This note follows a two-helix minibinder of 75 residues, designed against a lipocalin-like domain-containing protein from Flavobacteriaceae. The target sequence shown may be only one domain of that protein.

Target sequence: MKNVYLFTVLLGVLFFSCSNDDDNPSSINTCEALAEVIYEEDFNAISTANYEVTEIALNDECLEITIRSSGCEPESWEMNLYSVDAFYTVFPLQRVVKIELINEQLCQAVFQKTVSFNLTPFQVDGQNEIPLTIEGWDEQIIYAY

Starting binder sequence: MEELEQLLEILEQMIFYYFQLIRLLRELEQQAKQQGDQQAQQIVEQQIQQAKKEAQRVKREYRQVYREYNRAKRQ

Modelled complex:
Amino acid sequence: MKNVYLFTVLLGVLFFSCSNDDDNPSSINTCEALAEVIYEEDFNAISTANYEVTEIALNDECLEITIRSSGCEPESWEMNLYSVDAFYTVFPLQRVVKIELINEQLCQAVFQKTVSFNLTPFQVDGQNEIPLTIEGWDEQIIYAY
Amino acid sequence: MEELEQLLEILEQMIFYYFQLIRLLRELEQQAKQQGDQQAQQIVEQQIQQAKKEAQRVKREYRQVYREYNRAKRQ
């Protein structure tokens, strides 16, 4: 990063990369989407009332989440997975997590949709694992990394 | 295959940069609130909403490219 920074600034234009001392882990794994850590005001504004979580399974870095909701067809539903950028001094560190469903369809048919989320953005330096408390799911999911 | 992986990495970085942009805009919005500047508050909120829309577009592109990547991987 030090001397190589000057060269990588030129190459970073090609990658939209801006090295600002934050590590942004590469997550080109097999998961469909990226989990994100967002600002607390945006996290608090996420509604979780328009779906029911029916299954959660963790496979390596991918958290597979199945939801049930009503609509016309589930293929165009958009699912996002968020946590908040806040730290607590409790041990072990825990993440609160919300699933966002963007679905404006007005039909009343019930469907399920499964999306896998890459959890690497949830990692915390100095930890080998982090418990996830997901709103709408009664059990903590332990993300070991 | 290598081109699709690089595109996924670029799109991932764009999502991260929009998160940082929205975070900065939220800080500016707080400053405007503290100063009682309602016009600045409205301008910053419009910028936040635009950044959110652009981030959602990039997320849709990511999923589209991810589907192409998986199709190529299975061949």

In the starting design, a first helix runs up to a short turn near Gly36 and Asp37, and a second helix follows it. The model does not place this binder on the target with confidence, so none of its side chains can be assigned a partner. The structures and the direction of each binding change are computed predictions, unconfirmed by measurement. Each variant is built from the reference, meaning the best design so far, and replaces it only if predicted to bind better.

## Glu12Asp and Phe19His

The Glu12Asp and Phe19His variant is likely to bind the target less avidly than the reference, which is kept. Both residues lie in the first helix. Glu12Asp shortens an acidic side chain, while Phe19His exchanges a greasy ring for a smaller, more polar one. Neither design has a trustworthy pose, so the contacts explain nothing, and the two changes cannot be separated.

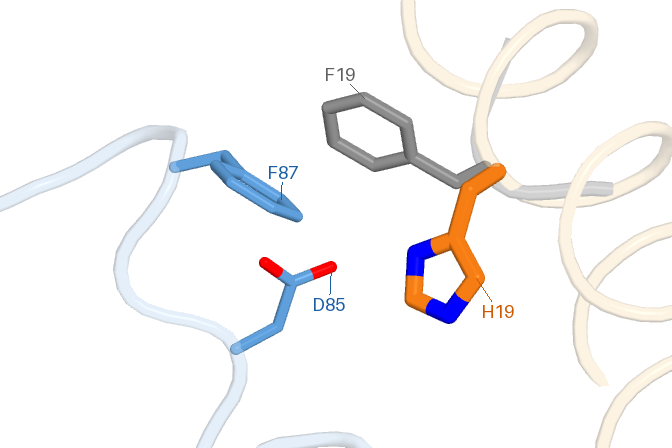
Phe19His, with the old binder laid onto the new pose, near target residues Asp85 and Phe87; the old side chain is gray, the new one orange and the target blue. The close-ups each come from a single predicted structure, whose polar contacts are dashed; the discussion ignores those that don't recur across predictions.

## Arg60Gln and Tyr66Phe

Where Arg60Gln and Tyr66Phe are made, this binder's predicted affinity slips, and the reference stands. Both positions are in the second helix. The first change removes a positive charge; the second removes a hydroxyl but keeps the aromatic ring. With no confident placement before or after, the loss cannot be assigned to either one.

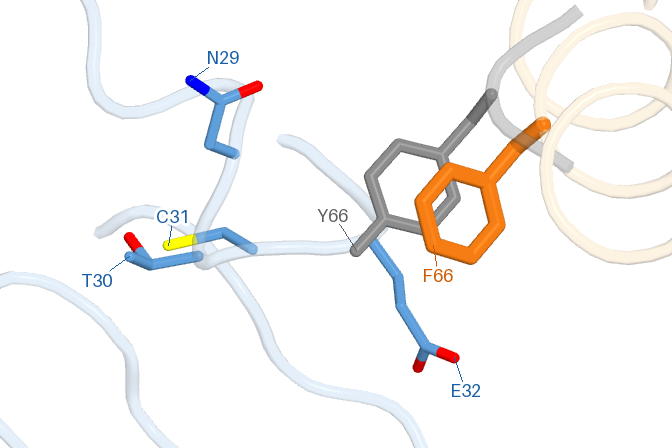
Tyr66Phe beside target residues Asn29, Thr30, Cys31 and Glu32.

## Arg60Gln

The Arg60Gln variant is set against the reference, and its predicted binding to the target is found to be inferior. The reference does not change. Here the second-helix change stands alone, so losing Arg60 is enough to cost predicted affinity. Glutamine is polar but uncharged, and the target is rich in acidic residues, so the missing positive charge may be the reason. No reliable contact is available to confirm it.

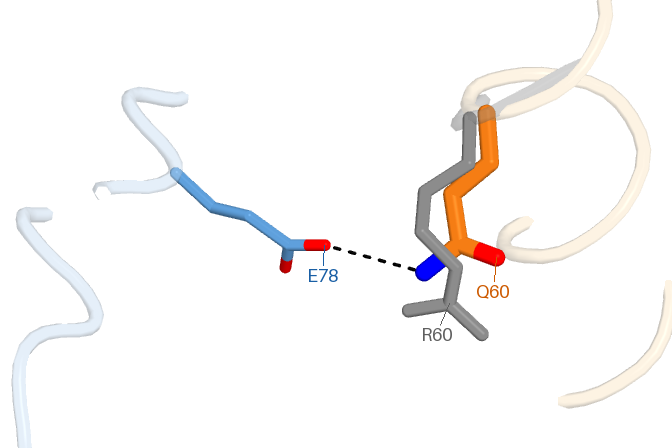
Arg60Gln near target residue Glu78.

## Glu5Gln, Glu9Asp and Glu12Gln

The Glu5Gln, Glu9Asp and Glu12Gln variant is likely to bind the target about as well as the reference, which is retained. All three changes are in the first helix. Two remove a negative charge and the third only shortens an acid. Without a confident pose, it is unclear whether these positions matter little or whether their effects offset one another.

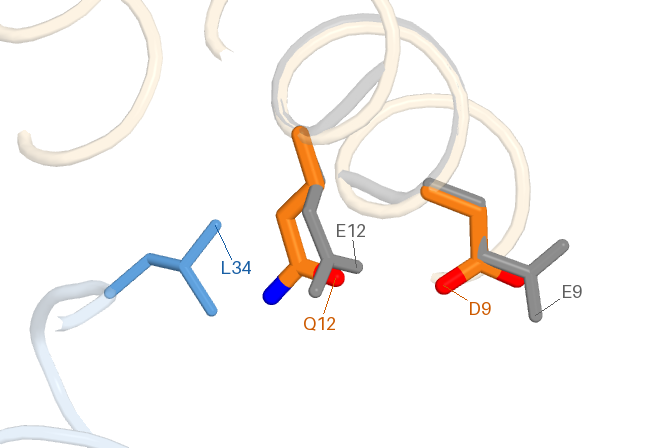
Glu12Gln and Glu9Asp near target residue Leu34, with the old binder laid onto the new pose.

## Phe16His and Tyr66Leu

Where Phe16His and Tyr66Leu are made, this binder's predicted affinity slips, so neither is carried forward. Phe16His, in the first helix, makes an aromatic position more polar. Tyr66Leu, in the second, removes both a ring and a hydroxyl. The pose remains uncertain, and the pair leaves open which change does the harm.

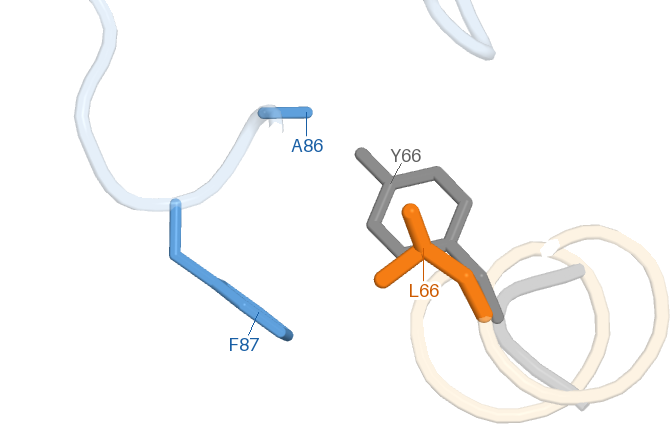
Tyr66Leu near target residues Ala86 and Phe87, with the old binder laid onto the new pose.

## Tyr66Leu

The Tyr66Leu variant is set against the reference, and its predicted binding to the target is found to be inferior. The reference holds. Tested alone, this second-helix change is unfavorable in its own right. Leucine is greasy but cannot hydrogen-bond through its side chain as tyrosine can, and that lost polarity may contribute. The poses are too uncertain to show which partner is given up.

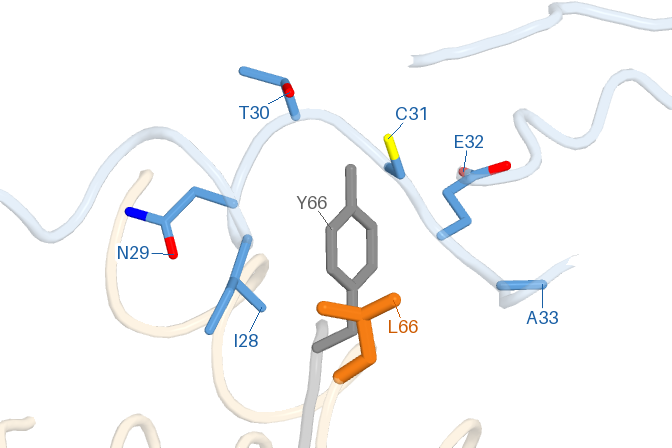
Tyr66Leu beside target residues Ile28, Asn29, Thr30, Cys31, Glu32 and Ala33.

## Glu9Asp and Gln56Arg

The Glu9Asp and Gln56Arg variant is likely to bind the target more avidly than the reference, and it becomes the new reference. The model now places the binder with confidence. In the second helix, Arg56 forms a salt bridge with the target's Glu78 and rests against Ile102. In the first, Asp9 has no lasting partner. The new positive charge opposite an acid is a plausible source of the gain, although the two changes arrive together.

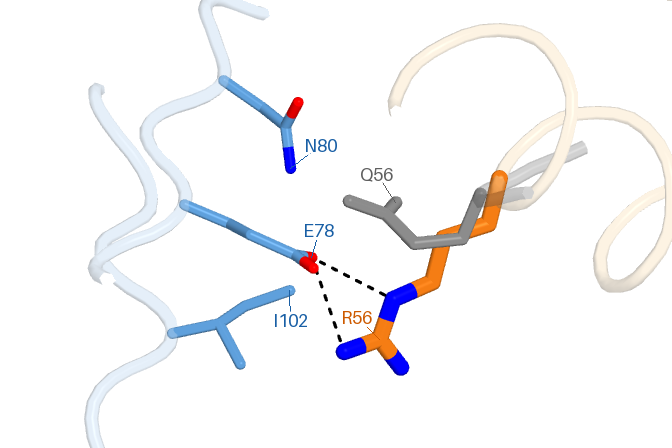
Gln56Arg near target residues Glu78, Asn80 and Ile102.

## Gln20Glu, Leu24Phe and Arg57Asp

Where Gln20Glu, Leu24Phe and Arg57Asp are made, this binder's predicted affinity slips, and the reference remains in place. Gln20 and Leu24 are in the first helix and Arg57 is in the second; none holds a steady target contact in the reference. The variant loses its confident pose. Two of the changes add negative charge, which may suit an acidic target poorly, but the blame cannot be divided among the three.

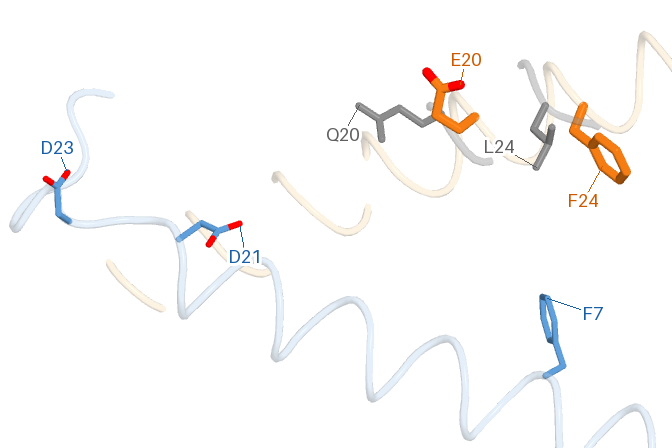
Gln20Glu and Leu24Phe near target residues Phe7, Asp21 and Asp23.

## Arg26Val

The Arg26Val variant is set against the reference, and its predicted binding to the target is found to be far inferior. Arg26 is kept. In the reference, this first-helix residue lies against the target's Tyr39 and forms a salt bridge with Asp42. Valine is short and uncharged, so it cannot replace that ionic contact, which probably accounts for much of the loss. The confident pose disappears as well.

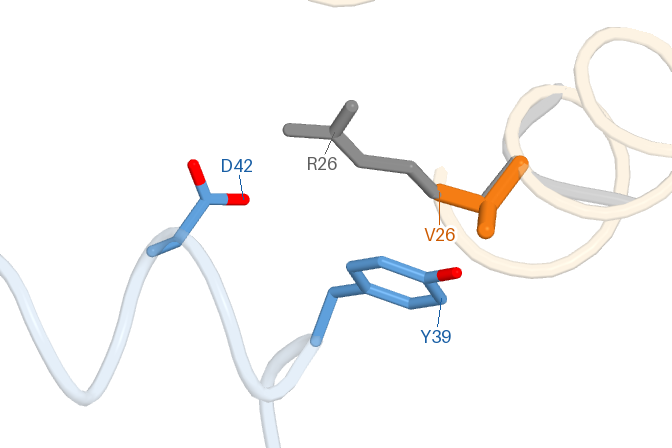
Arg26Val near target residues Tyr39 and Asp42, with the variant laid onto the earlier design's pose.

## Phe19Tyr, Tyr62Phe and Tyr66Leu

The Phe19Tyr, Tyr62Phe and Tyr66Leu variant is likely to bind the target far less avidly than the reference, which is unchanged. In the reference, Phe19 on the first helix touches the target's Glu36. On the second helix, Tyr62 hydrogen-bonds to the backbone of Cys31 and contacts Glu32, while Tyr66 hydrogen-bonds to the backbone of Thr30 and covers Thr30, Cys31 and Glu32. Phenylalanine and leucine cannot make those side-chain hydrogen bonds, a likely part of the cost. The share due to each change is unknown, and the variant has no reliable pose.

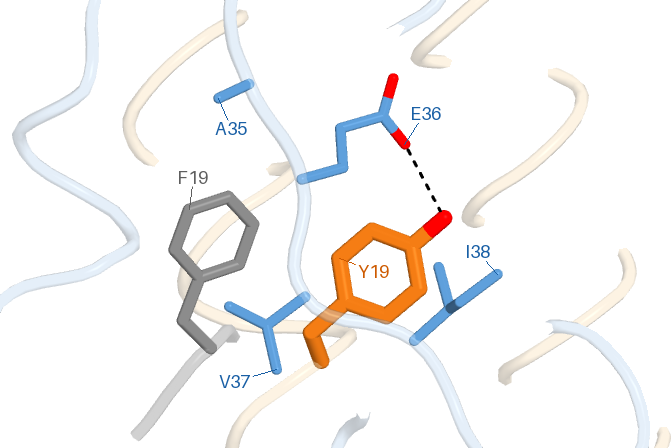
Phe19Tyr near target residues Ala35, Glu36, Val37 and Ile38.

## Phe19Val

Where Phe19Val is made, this binder's predicted affinity climbs steeply, and the variant becomes the new reference. Val19, in the first helix, still touches the target's Glu36, as Phe19 did. The binder also shifts on the target, and its Tyr17 gives up a contact with the target's Val13. The smaller side chain may allow a better overall fit, but the listed contacts do not themselves explain so large a gain.

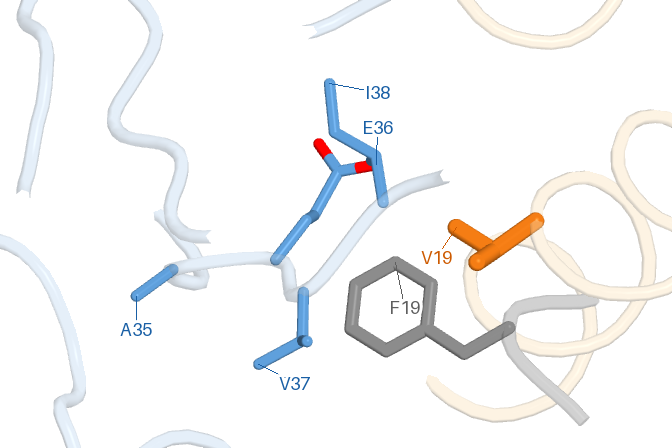
Phe19Val near target residues Ala35, Glu36, Val37 and Ile38.

## Asp9Glu

The Asp9Glu variant is set against the reference, and its predicted binding to the target is found to be indistinguishable. Asp9 therefore stays. In the first helix, it only grazes the target's Asn29, and Glu9 makes no lasting contact. Both side chains are acidic and differ modestly in length, so with so little at stake here a neutral result is unsurprising.

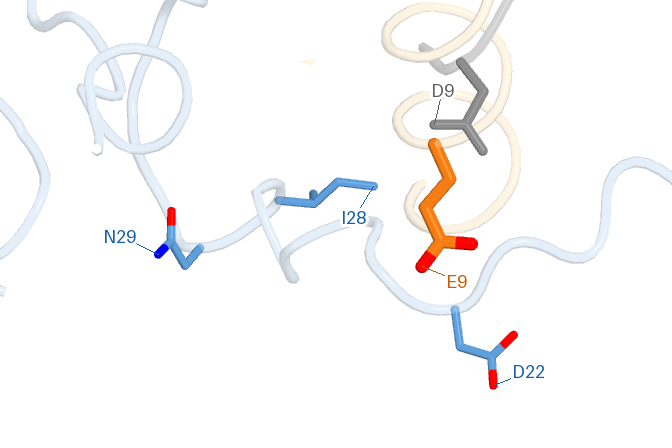
Asp9Glu near target residues Asp22, Ile28 and Asn29.

## Val19Tyr and Lys73Arg

The Val19Tyr and Lys73Arg variant is likely to bind the target far less avidly than the reference, so Val19 and Lys73 remain. In the first helix, Val19 touches only Glu36; Tyr19 reaches Glu36, Ile38 and Tyr82, and hydrogen-bonds to Tyr82. Residue 73, in the second helix, has no steady contact in either form. The pose shifts, and the bulk of tyrosine may be part of the problem, but the richer contacts at position 19 do not explain the loss.

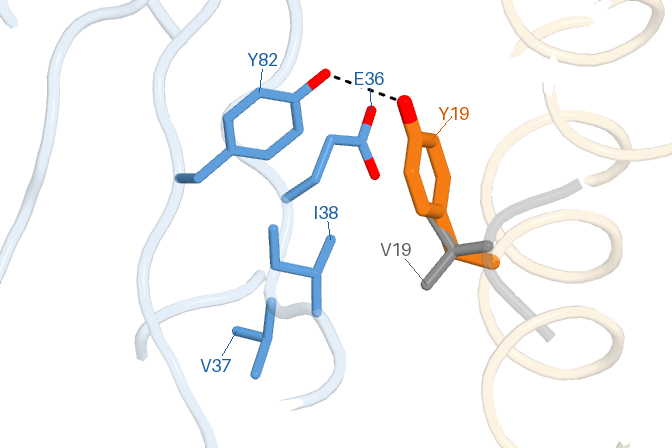
Val19Tyr near target residues Glu36, Val37, Ile38 and Tyr82.

## Ile15Met

Where Ile15Met is made, this binder's predicted affinity slips badly, and Ile15 is retained. This first-helix isoleucine rests against the target's Leu34 and Glu36; methionine keeps only Leu34. Elsewhere the variant gains a contact from binder Ile43 to target Tyr5 and a hydrogen bond from binder Tyr62 to target Asn29. Those additions evidently do not compensate in the prediction. Methionine's longer, more flexible chain may fit less well here.

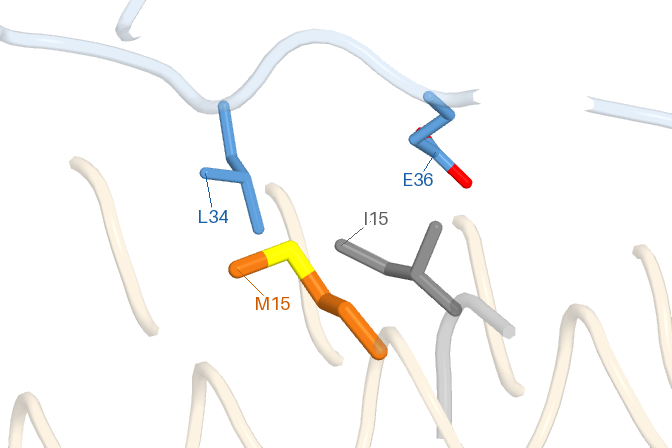
Ile15Met near target residues Leu34 and Glu36.

## Leu24Phe, Ala55Lys and Tyr66Arg

The Leu24Phe, Ala55Lys and Tyr66Arg variant is set against the reference, and its predicted binding to the target is found to be superior. It becomes the new reference. On the second helix, Lys55 gains a salt bridge with the target's Glu36, where Ala55 had no steady contact. Arg66 hydrogen-bonds to the backbone of Cys31 and lies against Cys31 and Glu32, replacing Tyr66's hydrogen bond to the backbone of Thr30. Phe24, on the first helix, touches nothing steadily. As the pose shifts, binder Arg63 gains Ala33 and Val19 loses Glu36. Added positive charge near acids may help, but the changes are not tested separately.

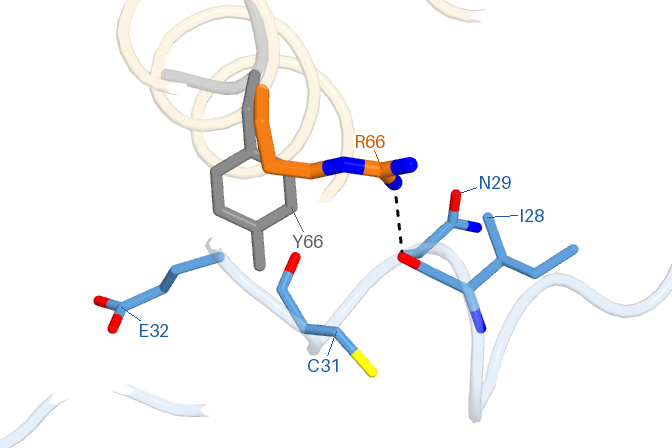
Tyr66Arg near target residues Ile28, Asn29, Cys31 and Glu32, with the old binder laid onto the new pose.

## Tyr62Pro

The Tyr62Pro variant is likely to bind the target far less avidly than the reference, which therefore keeps Tyr62. In the second helix, Tyr62 covers the target's Ala33 and Leu34, whereas Pro62 has no steady contact. Val19 regains Glu36 and binder Arg67 forms a salt bridge with Glu32, yet the prediction still falls. Proline lacks tyrosine's aromatic surface and tends to disrupt a helix, so either effect may contribute.

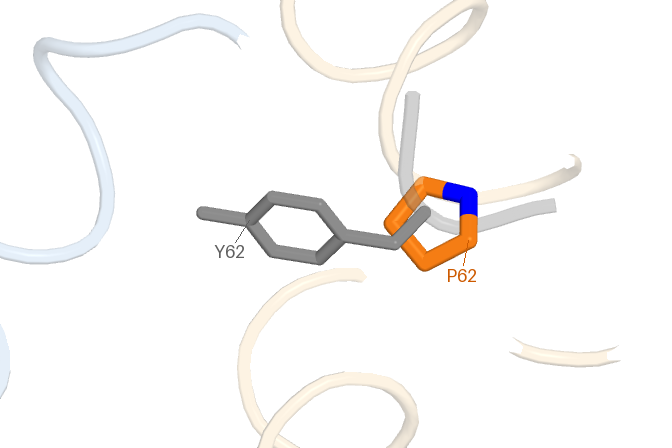
Tyr62Pro, with the old binder laid onto the new pose; no target residue is close enough to be drawn.

## The design that stands, and what the target favors

The overall best is the design carrying Glu9Asp, Phe19Val, Leu24Phe, Ala55Lys, Gln56Arg and Tyr66Arg. It is predicted to bind far better than the starting design, with a confident interface.

Final binder sequence: MEELEQLLDILEQMIFYYVQLIRFLRELEQQAKQQGDQQAQQIVEQQIQQAKKEKRRVKREYRQVRREYNRAKRQ

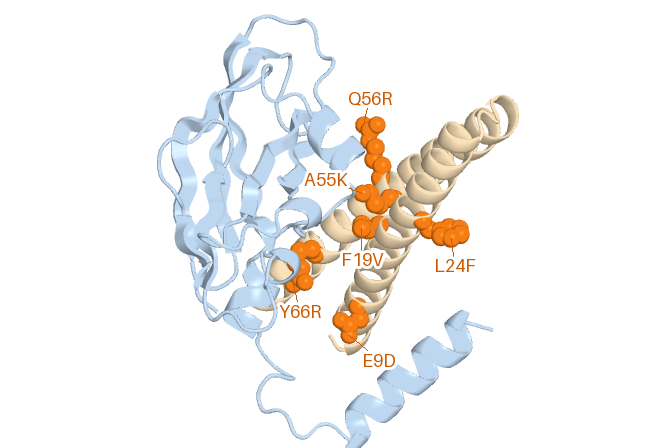
The whole final complex, with the target pale blue, the binder pale orange and the side chains that differ from the start shown as orange spheres.

The predictions favor a binder that presents positive charge to an acidic surface. On the first helix, Arg23 pairs with the target's Asp85, and Arg26 with Glu41 and Asp42; both also lie against Tyr39. On the second, Lys52 meets Asp42, Lys55 and Lys59 meet Glu36, and Arg56 and Arg60 meet Glu78. Positions 26 and 60 have the clearest support, since neutral replacements there are unfavorable on their own. The benefit of Arg56 and Lys55 is plausible but comes from combined changes.

Between these charges, the target favors compact, well-fitted contacts. Ile15 is preferred to methionine, and valine at 19 to phenylalanine; the larger tyrosine at 19 also does poorly, though only alongside other changes. Tyr62 supplies an aromatic surface over Ala33 and Leu34, and proline should be avoided there. Position 66 appears to need a side chain that can hydrogen-bond to the nearby loop backbone: leucine is unfavorable alone, while arginine belongs to a successful combination. Arg63 also contributes, contacting Ala33 and hydrogen-bonding to Asn80 and the backbone of Met79.

Position 9 tolerates either acid. New negative charge calls for caution, although the variant that adds it at 20 and 57 also changes residue 24. Glu29 sits close to the like-charged Glu41, a possible weak point that remains untested. Finally, more contacts at one residue do not guarantee stronger predicted binding, as tyrosine at position 19 shows.